Target, the ribosomal protein S18 acetylase RimI-like enzyme from Xenorhabdus: MGFSPLIRVLSANDVAEYQQLRFEALRSDPDAFGLTYEEEHTKSEQEFITILTDSLVLGAYLNNELVGMIRFQRGTEYKNLHKGTIWGFYVKPDCRGLKIGEKLIEKLVVLLEGNVKQVSLAVIEENVSAINLYKKFGFEIYGTEPMPLKNDSTYVNMVLMYLIM

Starting binder, a nanobody of 121 residues: QVQLVETGGGLVQPGGSLRLSCAASGFAFSFFAAGWARQVPGKGLEWVSYIRADGKAEYQDSVKGRFTISRDNAKSTVYLQMNSLKPEDTAVYYCATEWSERWQLGEFESWGQGTQVTVSS

Co-folded model of the target and the binder:
């Protein structure tokens, strides 16, 4: 009613806001991502423009502020152009509980219908809310990757999920 | 920045052929429909052809059988092969893409600058 989020595709024109939100995500939830802030912030602006032109990135806006994002990267070879992987799903903590994550996934699924046949992702096993949200959209668990990430002195497992479209 | 750049226009005799190209940059081209519209002198803007992300093409009746649209997602480019050109095909041709959710309403979000096609003896 009052402040409904706007979900739209990001382009090269949005690179500054995209970089800012991505850096925030890596600092806010470092255990949830495979890259660290220290690795990511040395990338050039052109590298982020490439992400926005080589993959499908959606942004969620409240009051003209970018507050959430989700990325889909299609396969790059002839035999895997029908599939791809979700990366970088994030919503600012103070905007959670407003169904922004749900709207981002919903819009992504709509846009991918007719474009790809399989969507996959990995999510840390402790992130039960994200796992349940993906299940709501028909994603199914097909495995657990043991110890794909090391966070400080501990290892983290990832739940592997897929959607056939 | 988002850009669409058309090339391939020119002057051609009736019955001739031209191939238009449109190079897209700044957005994830392969996920979106792309197409061509034209501004005919003395008339409004009209759709010519479009091609969906999955490669399915549609054509205005007046060009069907004469024009062929195609796309190369690896090069972010859409093409329009125009054969058997007629004087009534004279127009400024615009490349367009719909990279928003509004495609089913016939609205496009990004347009090129246009390329002139003139068919006359």
């Amino acid at each position: 009613m009052g402040f409904s989020p706007l979900i739209r595709v990001l382009s090269a024109n949005d690179v500054a806001e995209y970089q800012q939100l991505r850096f925030e995500a890596l600092r806010s939830d470092p255990d949830a991502f495979g890259l660290t802030y220290e690795e990511e912030h040395t990338k050039s602006e052109q590298e982020f423009i490439t992400i926005l032109t080589d993959s499908l990135v959606l942004g969620a806006y409240l009051n003209n502020e970018l507050v959430g994002m989700i990325r889909f990267q299609r396969g790059t070879e002839y035999k895997n152009l029908h599939k791809g992987t979700i990366w970088g799903f994030y919503v600012k903590p103070d905007c959670r509980g407003l169904k922004i994550g749900e709207k981002l996934i919903e819009k992504l699924v709509v846009l991918l219908e007719g474009n790809v046949k399989q969507v996959s992702l990995a999510v840390i096993e402790e992130n039960v809310s994200a796992i349940n949200l993906y299940k709501k959209f028909g994603f199914e668990i097909y495995g657990t990757e043991p110890m794909p990430l090391k966070n400080d002195s501990t290892y983290v497992n990832m739940v592997l999920m897929y959607l056939i479209m | 920045q988002v850009q669409l750049v058309e090339t391939g226009g020119g002057l051609v005799q009736p019955g001739g052929s031209l191939r238009l190209s449109c190079a897209a940059s700044g957005f994830a081209f392969s996920f979106f429909a792309a197409g061509w519209a034209r501004q005919v002198p003395g008339k409004g803007l009209e759709w010519v052809s479009y091609i969906r992300a999955d490669g399915k093409a549609e054509y205005q009746d007046s060009v069907k059988g004469r024009f062929t649209i195609s796309r190369d997602n690896a090069k972010s480019t859409v093409y329009l092969q125009m054969n058997s050109l007629k004087p009534e095909d004279t127009a400024v041709y615009y490349c367009a893409t719909e990279w928003s959710e509004r495609w089913q309403l016939g609205e496009f979000e990004s347009w090129g600058q246009g390329t002139q096609v003139t068919v006359s003896s």

The site combined the target's strand residues V9, L56, F72 and R74 with helical residues L52 to D54, L111 and L112, bordered by loops carrying S11 to N13, S55 and E113 to N115. The nanobody met it mainly through CDR1, with further contacts from framework V2 and CDR3 residue W99. Numbering is sequential along each chain and follows no antibody scheme, and residues below belong to the binder unless identified as the target's. All structures and outcomes here were computed, and none was measured in an experiment.

The first step was F27S+F31Y, both in CDR1. F27 had grazed target S11, L52 and T53, while F31 lay against target L56, F72, R74, L112 and N115. Set against the starting design, the variant was predicted to bind far worse. It could not be placed on the target with confidence. Losing a ring may have loosened the loop, or the added hydroxyl may have suited a largely nonpolar patch poorly.

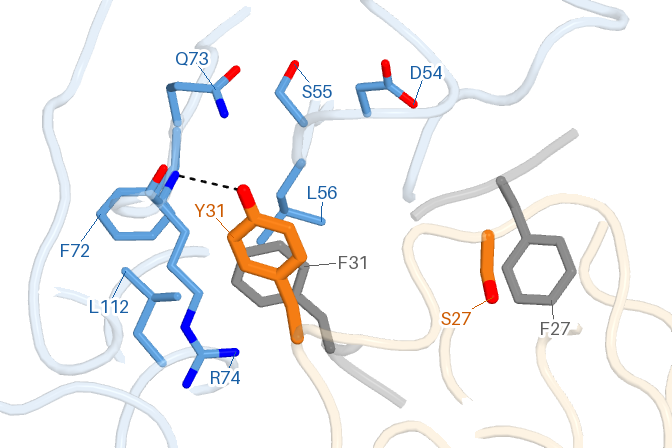
F27S+F31Y near target L56, F72, R74 and L112, with old side chains gray, new ones orange and target residues blue. The close-ups each come from a single predicted structure, whose polar contacts are dashed; the text goes by what most predictions agree on, which may be fewer bonds.

The next step, again from the starting design, was F27W+F32I. F27 had only light contacts, whereas F32 rested on target V9 and L56. The calculation suggested much poorer binding. No reliable arrangement of the complex emerged. Both replacements were hydrophobic, so the trouble probably lay in size or shape.

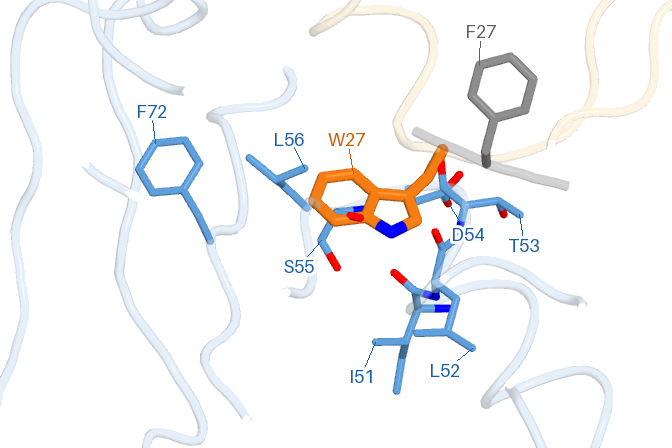
F27W, overlaid on the earlier design's pose, beside target I51 to L56 and F72.

A28N+W99F changed an alanine that brushed target L52, T53, S55 and L56, and a tryptophan that leaned on target V9. With this pair, the binder was expected to grip the target less well. N28 hydrogen-bonded to the backbone of target D54, F99 contacted target V9 and S11, and E101 gained hydrogen bonds to target R8, S11 and N13. However, V2 lost its backbone bond to target N13, and F32 left target L56. New polar contacts must repay the cost of shedding water, and these perhaps did not offset the losses.

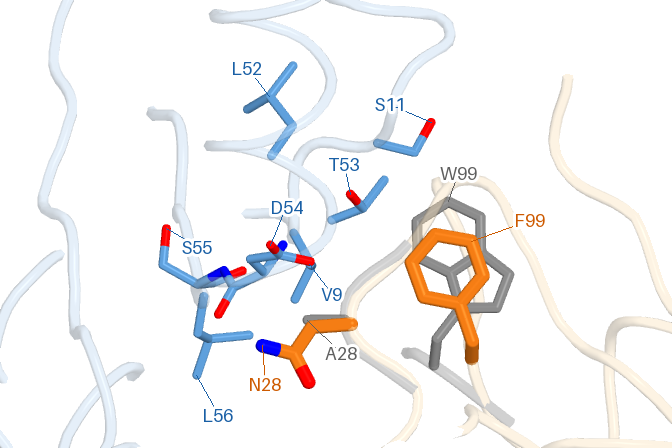
A28N+W99F with target V9, S11 and L52 to L56.

W99M+E101D altered CDR3, where W99 met target V9 and E101 had no steady partner. Compared with the best design so far, its predicted binding was about the same, and the starting design was retained. M99 only skimmed target V9 and S11, and D101 just reached target K107. The large ring at 99 therefore seemed dispensable in this setting.

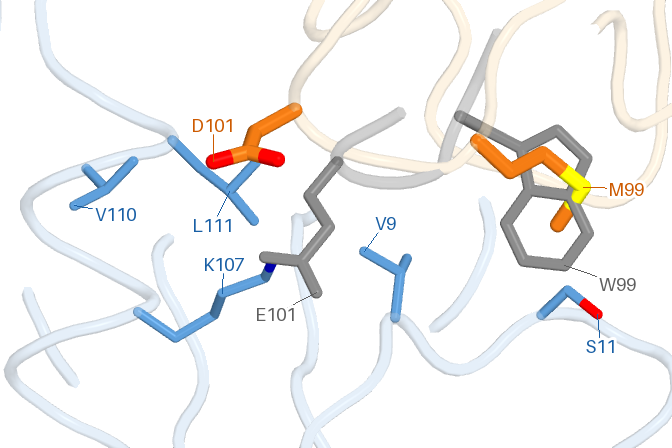
W99M+E101D with target V9, S11, K107 and L111.

G26D+D54E followed. G26 had formed a backbone-to-backbone hydrogen bond with target A12, and the binder's D54, in CDR2, had grazed target G114. Modelling pointed to much weaker binding. It gave no dependable pose, so contacts could not explain whether the added negative charge or the longer acidic side chain mattered more.

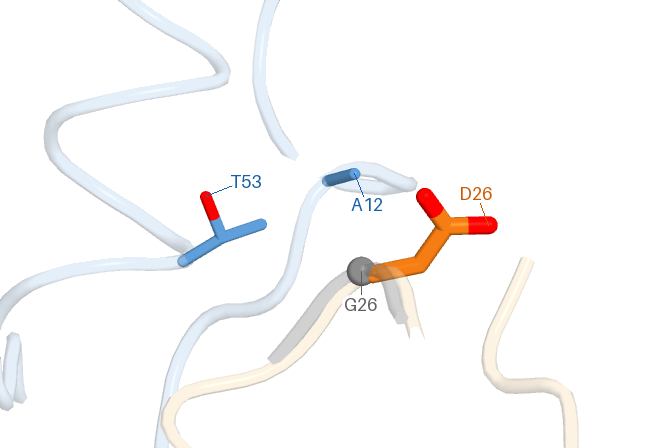
G26D beside target A12 and T53.

G26R+F27Y replaced the same glycine next to target A12, along with the phenylalanine near target S11, L52 and T53. This binder was predicted to hold the target less tightly. R26 kept the backbone bond and added packing against target A12, while Y27 made the same faint contacts as before. Elsewhere, V2 lost its backbone bond to target N13, and F31 lost its packing with target N115. A small adjustment of the loop may have cost more than the new contact supplied.

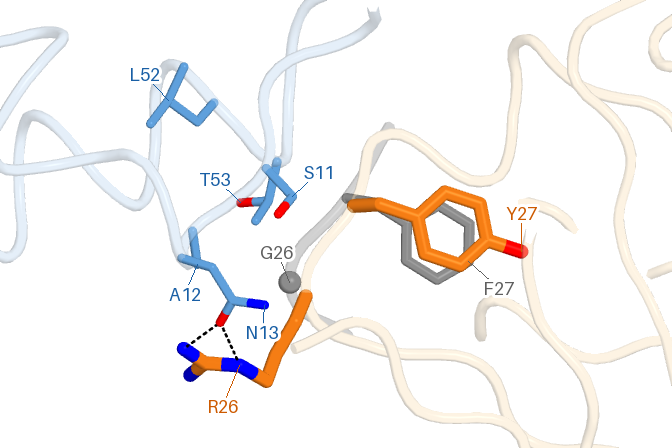
G26R+F27Y with target S11 to N13, L52 and T53.

F31Y+A53S combined a change at the ring lying against target L56, F72 and L112 with one at a CDR2 alanine that just reached target N115. Its computed binding was far inferior to that of the best design so far. The binder's position became uncertain. Tyrosine at 31 had now fared badly with two different partners, which cast suspicion on its hydroxyl without isolating it.

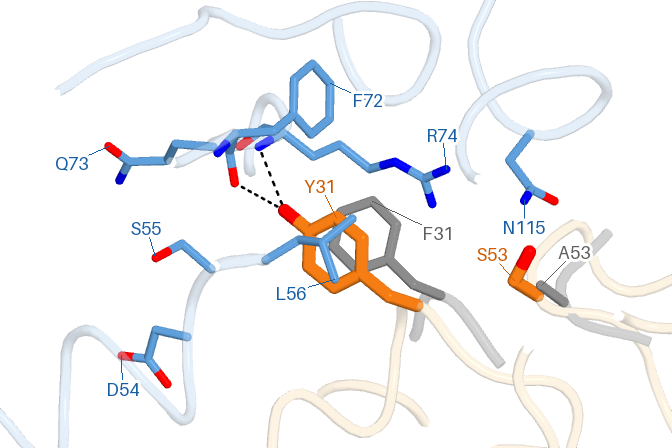
F31Y+A53S among target L56, F72, R74 and N115.

In A28M+F32E, the alanine had lightly touched target L52, T53, S55 and L56, and the phenylalanine had covered target V9 and L56. The prediction indicated a large loss of binding. There was no trustworthy pose to inspect. A carboxylate would plausibly be costly beside valine and leucine, though the longer side chain at 28 could also have crowded the site.

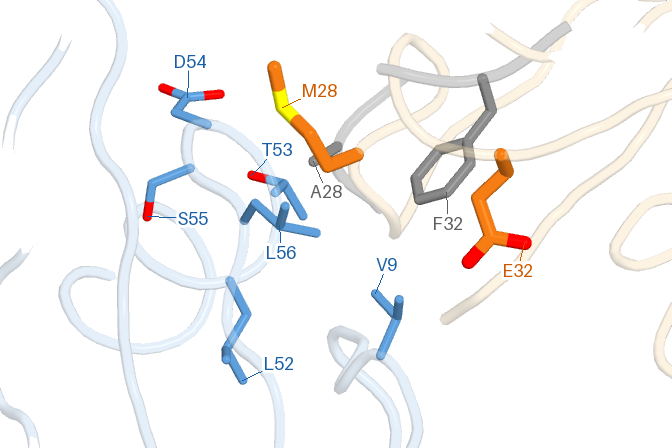
A28M+F32E with target V9 and L52 to L56.

S30H+F31V changed a serine that brushed target R74 and N115, together with the neighbouring ring in the patch around target F72. With these substitutions, the modelled grip was far weaker. The complex had no well-defined geometry. Valine is nonpolar but short and branched, and probably could not span the surface that phenylalanine covered, although histidine may have contributed.

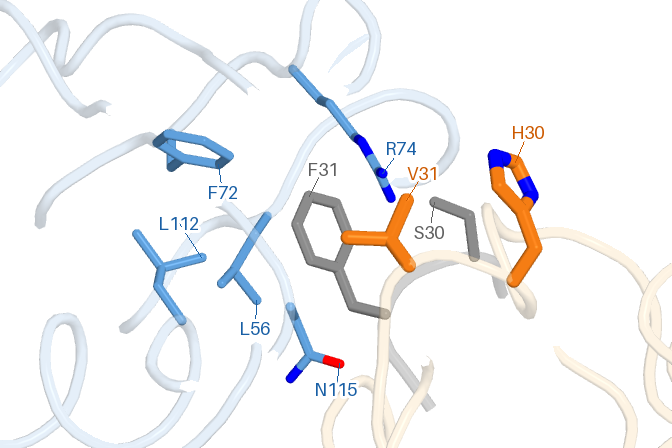
S30H+F31V facing target L56, F72, R74, L112 and N115.

S30G+F31P replaced the same two residues, both of which had touched target R74 and N115. Judged against the best design so far, still the starting sequence, it was predicted to bind far more weakly. Again, no placement was convincing. Glycine frees the backbone while proline restricts it, so the pair may have reshaped CDR1 as well as removing its aromatic contact.

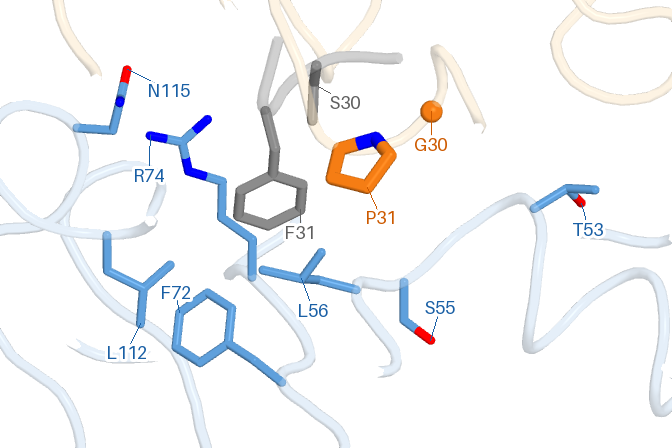
S30G+F31P near target L56, F72, R74 and N115.

F32V+E101Q shortened the residue resting on target V9 and L56 and neutralized a glutamate with no steady contact. The calculation suggested better binding, and this became the best design so far. V32 had no lasting contact, and Q101 only grazed target N115, but F31 gained packing with target S55, and W99 with target L56. The benefit was plausibly indirect, with the smaller residue letting tryptophan reach the leucine. Removing the charge may also have helped, and the two effects were not separated.

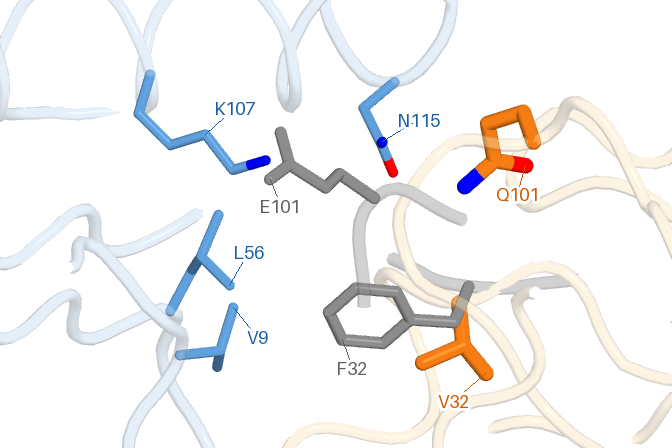
F32V+E101Q with target V9, L56, K107 and N115.

G26R+F31W was made with V32 and Q101 in place. G26 had its backbone bond to target A12, and F31 lay against target S55, L56, F72, R74 and L112. The resulting binder was expected to grip less well and was not kept. R26 retained the bond, packed against target A12 and hydrogen-bonded to target N13, as did the backbone of Q1. W31 stayed in the patch, exchanging target S55 for N115, but W99 lost its packing with target L111. The larger ring may have disturbed the surrounding fit.

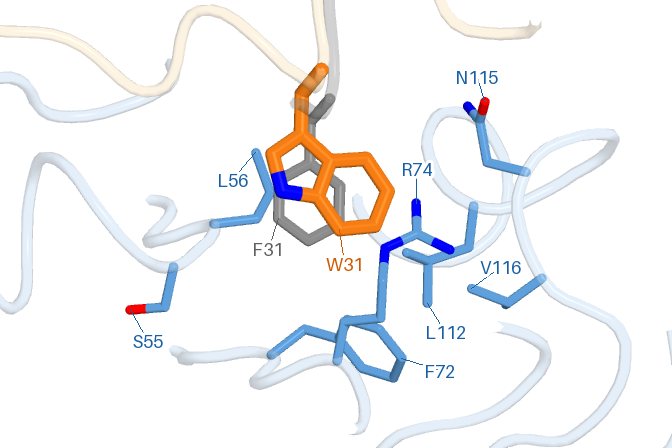
F31W among target S55, L56, F72, R74, L112 and N115.

G26R+A53G again replaced the glycine bonded to target A12, this time also trimming the alanine that brushed target N115. Set against the best design so far, its predicted binding was superior, and both substitutions were carried forward. R26 kept the backbone bond, adding packing with target A12 and a hydrogen bond to target N13. G53 lightly touched target R74, G114 and N115. Beside it, binder D54 gained a backbone-to-backbone bond with target G114 and settled against target G114 and N115. Removing a methyl group may have let CDR2 approach while arginine secured the other edge, but neither substitution was tried alone.

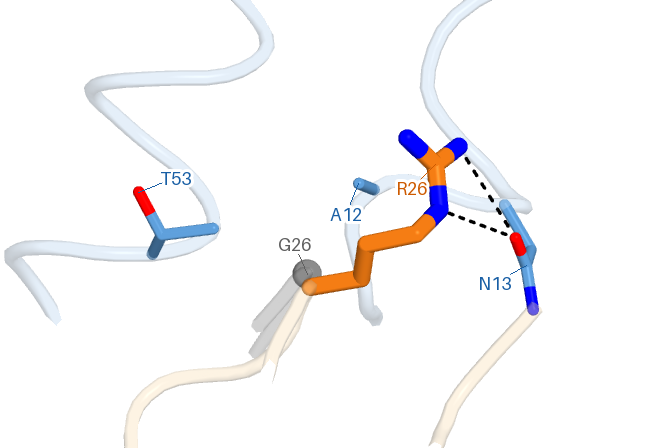
G26R beside target A12, N13 and T53.

R26G+D54G removed the arginine engaging target A12 and N13 and the aspartate lying against target G114 and N115. Modelling suggested much poorer binding. G26 kept only the backbone bond to target A12, and G54 scarcely met its former partners. S30 and F31 lost backbone hydrogen bonds to target R74 and N115, respectively, and F31 came away from target S55. The flanking contacts thus appeared to support the centre of the interface.

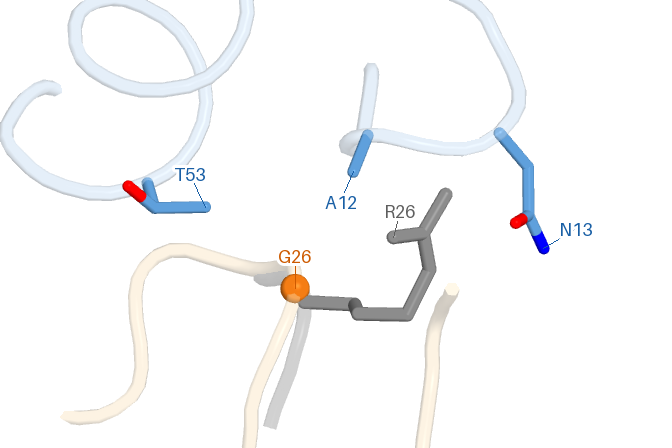
R26G beside target A12, N13 and T53.

S30Y+F31Q was made with R26 and D54 intact. S30 had a backbone hydrogen bond with target R74, while F31 covered the patch around target F72 and had a backbone bond with target N115. With this pair, the predicted hold on the target was far weaker. No credible pose was found. Polar glutamine was probably a poor substitute on that surface, and tyrosine may have been too bulky next door.

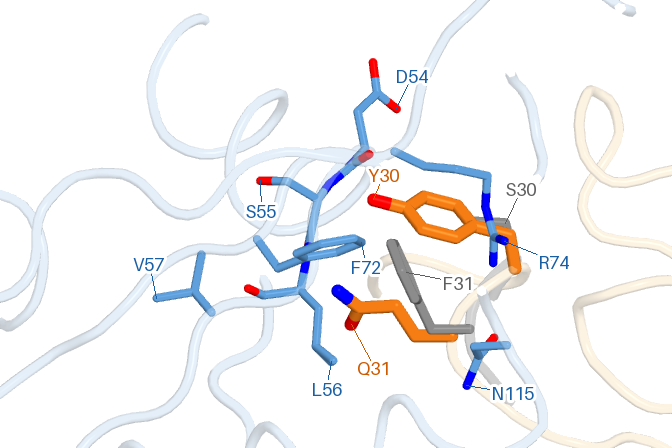
S30Y+F31Q, overlaid on the earlier design's pose, near target L56, F72, R74 and N115.

A28Y+F31L enlarged an alanine that skimmed target L52, T53 and S55, and replaced the ring contacting target S55, L56, F72, R74, L112 and N115. Against the best design so far, its computed binding was far inferior. The binder shifted, with Y28 lying along target T53 to L56 and L31 packing against only target F72 and R74. Binder D54 lost both its bond and its packing with target G114. Added bulk at 28 and reduced coverage at 31 may together have drawn CDR2 away.

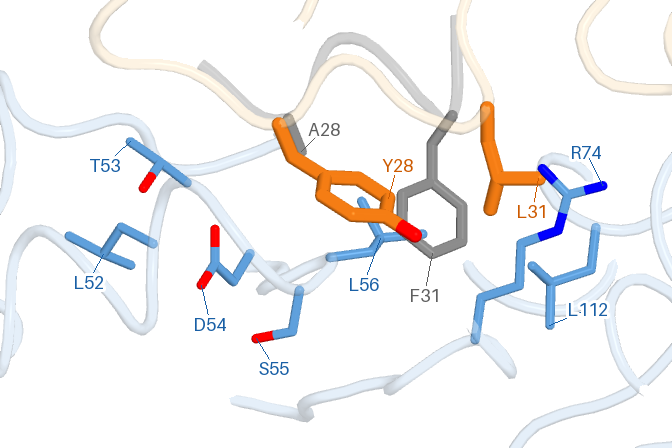
A28Y+F31L with target L52 to L56, R74 and L112.

The best design overall carried G26R+F32V+A53G+E101Q. It was predicted to bind far better than the starting nanobody, with moderate confidence in the modelled interface.

Final sequence: QVQLVETGGGLVQPGGSLRLSCAASRFAFSFVAAGWARQVPGKGLEWVSYIRGDGKAEYQDSVKGRFTISRDNAKSTVYLQMNSLKPEDTAVYYCATEWSQRWQLGEFESWGQGTQVTVSS

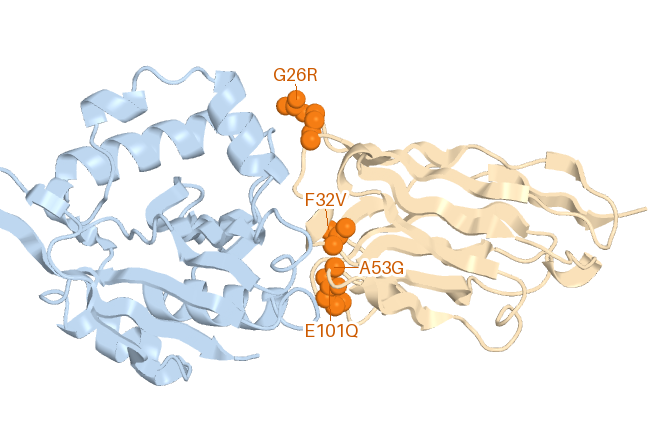
The whole final complex, with the target pale blue, the binder pale orange and side chains that differ from the start as orange spheres.

For this target, the predictions favored phenylalanine at binder position 31, spread across target S55, L56, F72, R74, L112 and N115. Every variant replacing it fared worse, whether the replacement was larger, smaller or more polar, although each carried a second substitution. Hydrogen bonds surrounded this centre: R26 with target A12 and N13, Q1 with target N13, S30 with target R74, and binder D54 with target G114. Most involved backbone atoms, suggesting that loop shape mattered alongside side-chain chemistry. Arginine at 26 was favored only when introduced with glycine at 53. Likewise, valine at 32 was favored together with neutral glutamine at 101, and in the final model W99 covered target V9, L56 and L111 while Q101 rested on target G114.

With the caution that paired substitutions require, the predictions argued against replacing F27 or F31, enlarging A28 or S30, placing acidic residues at 26 or 32, and removing the side chains of R26 and D54 together. They favored a well-fitted aromatic centre, compact neighbours, and polar contacts at the edges that left the central packing intact.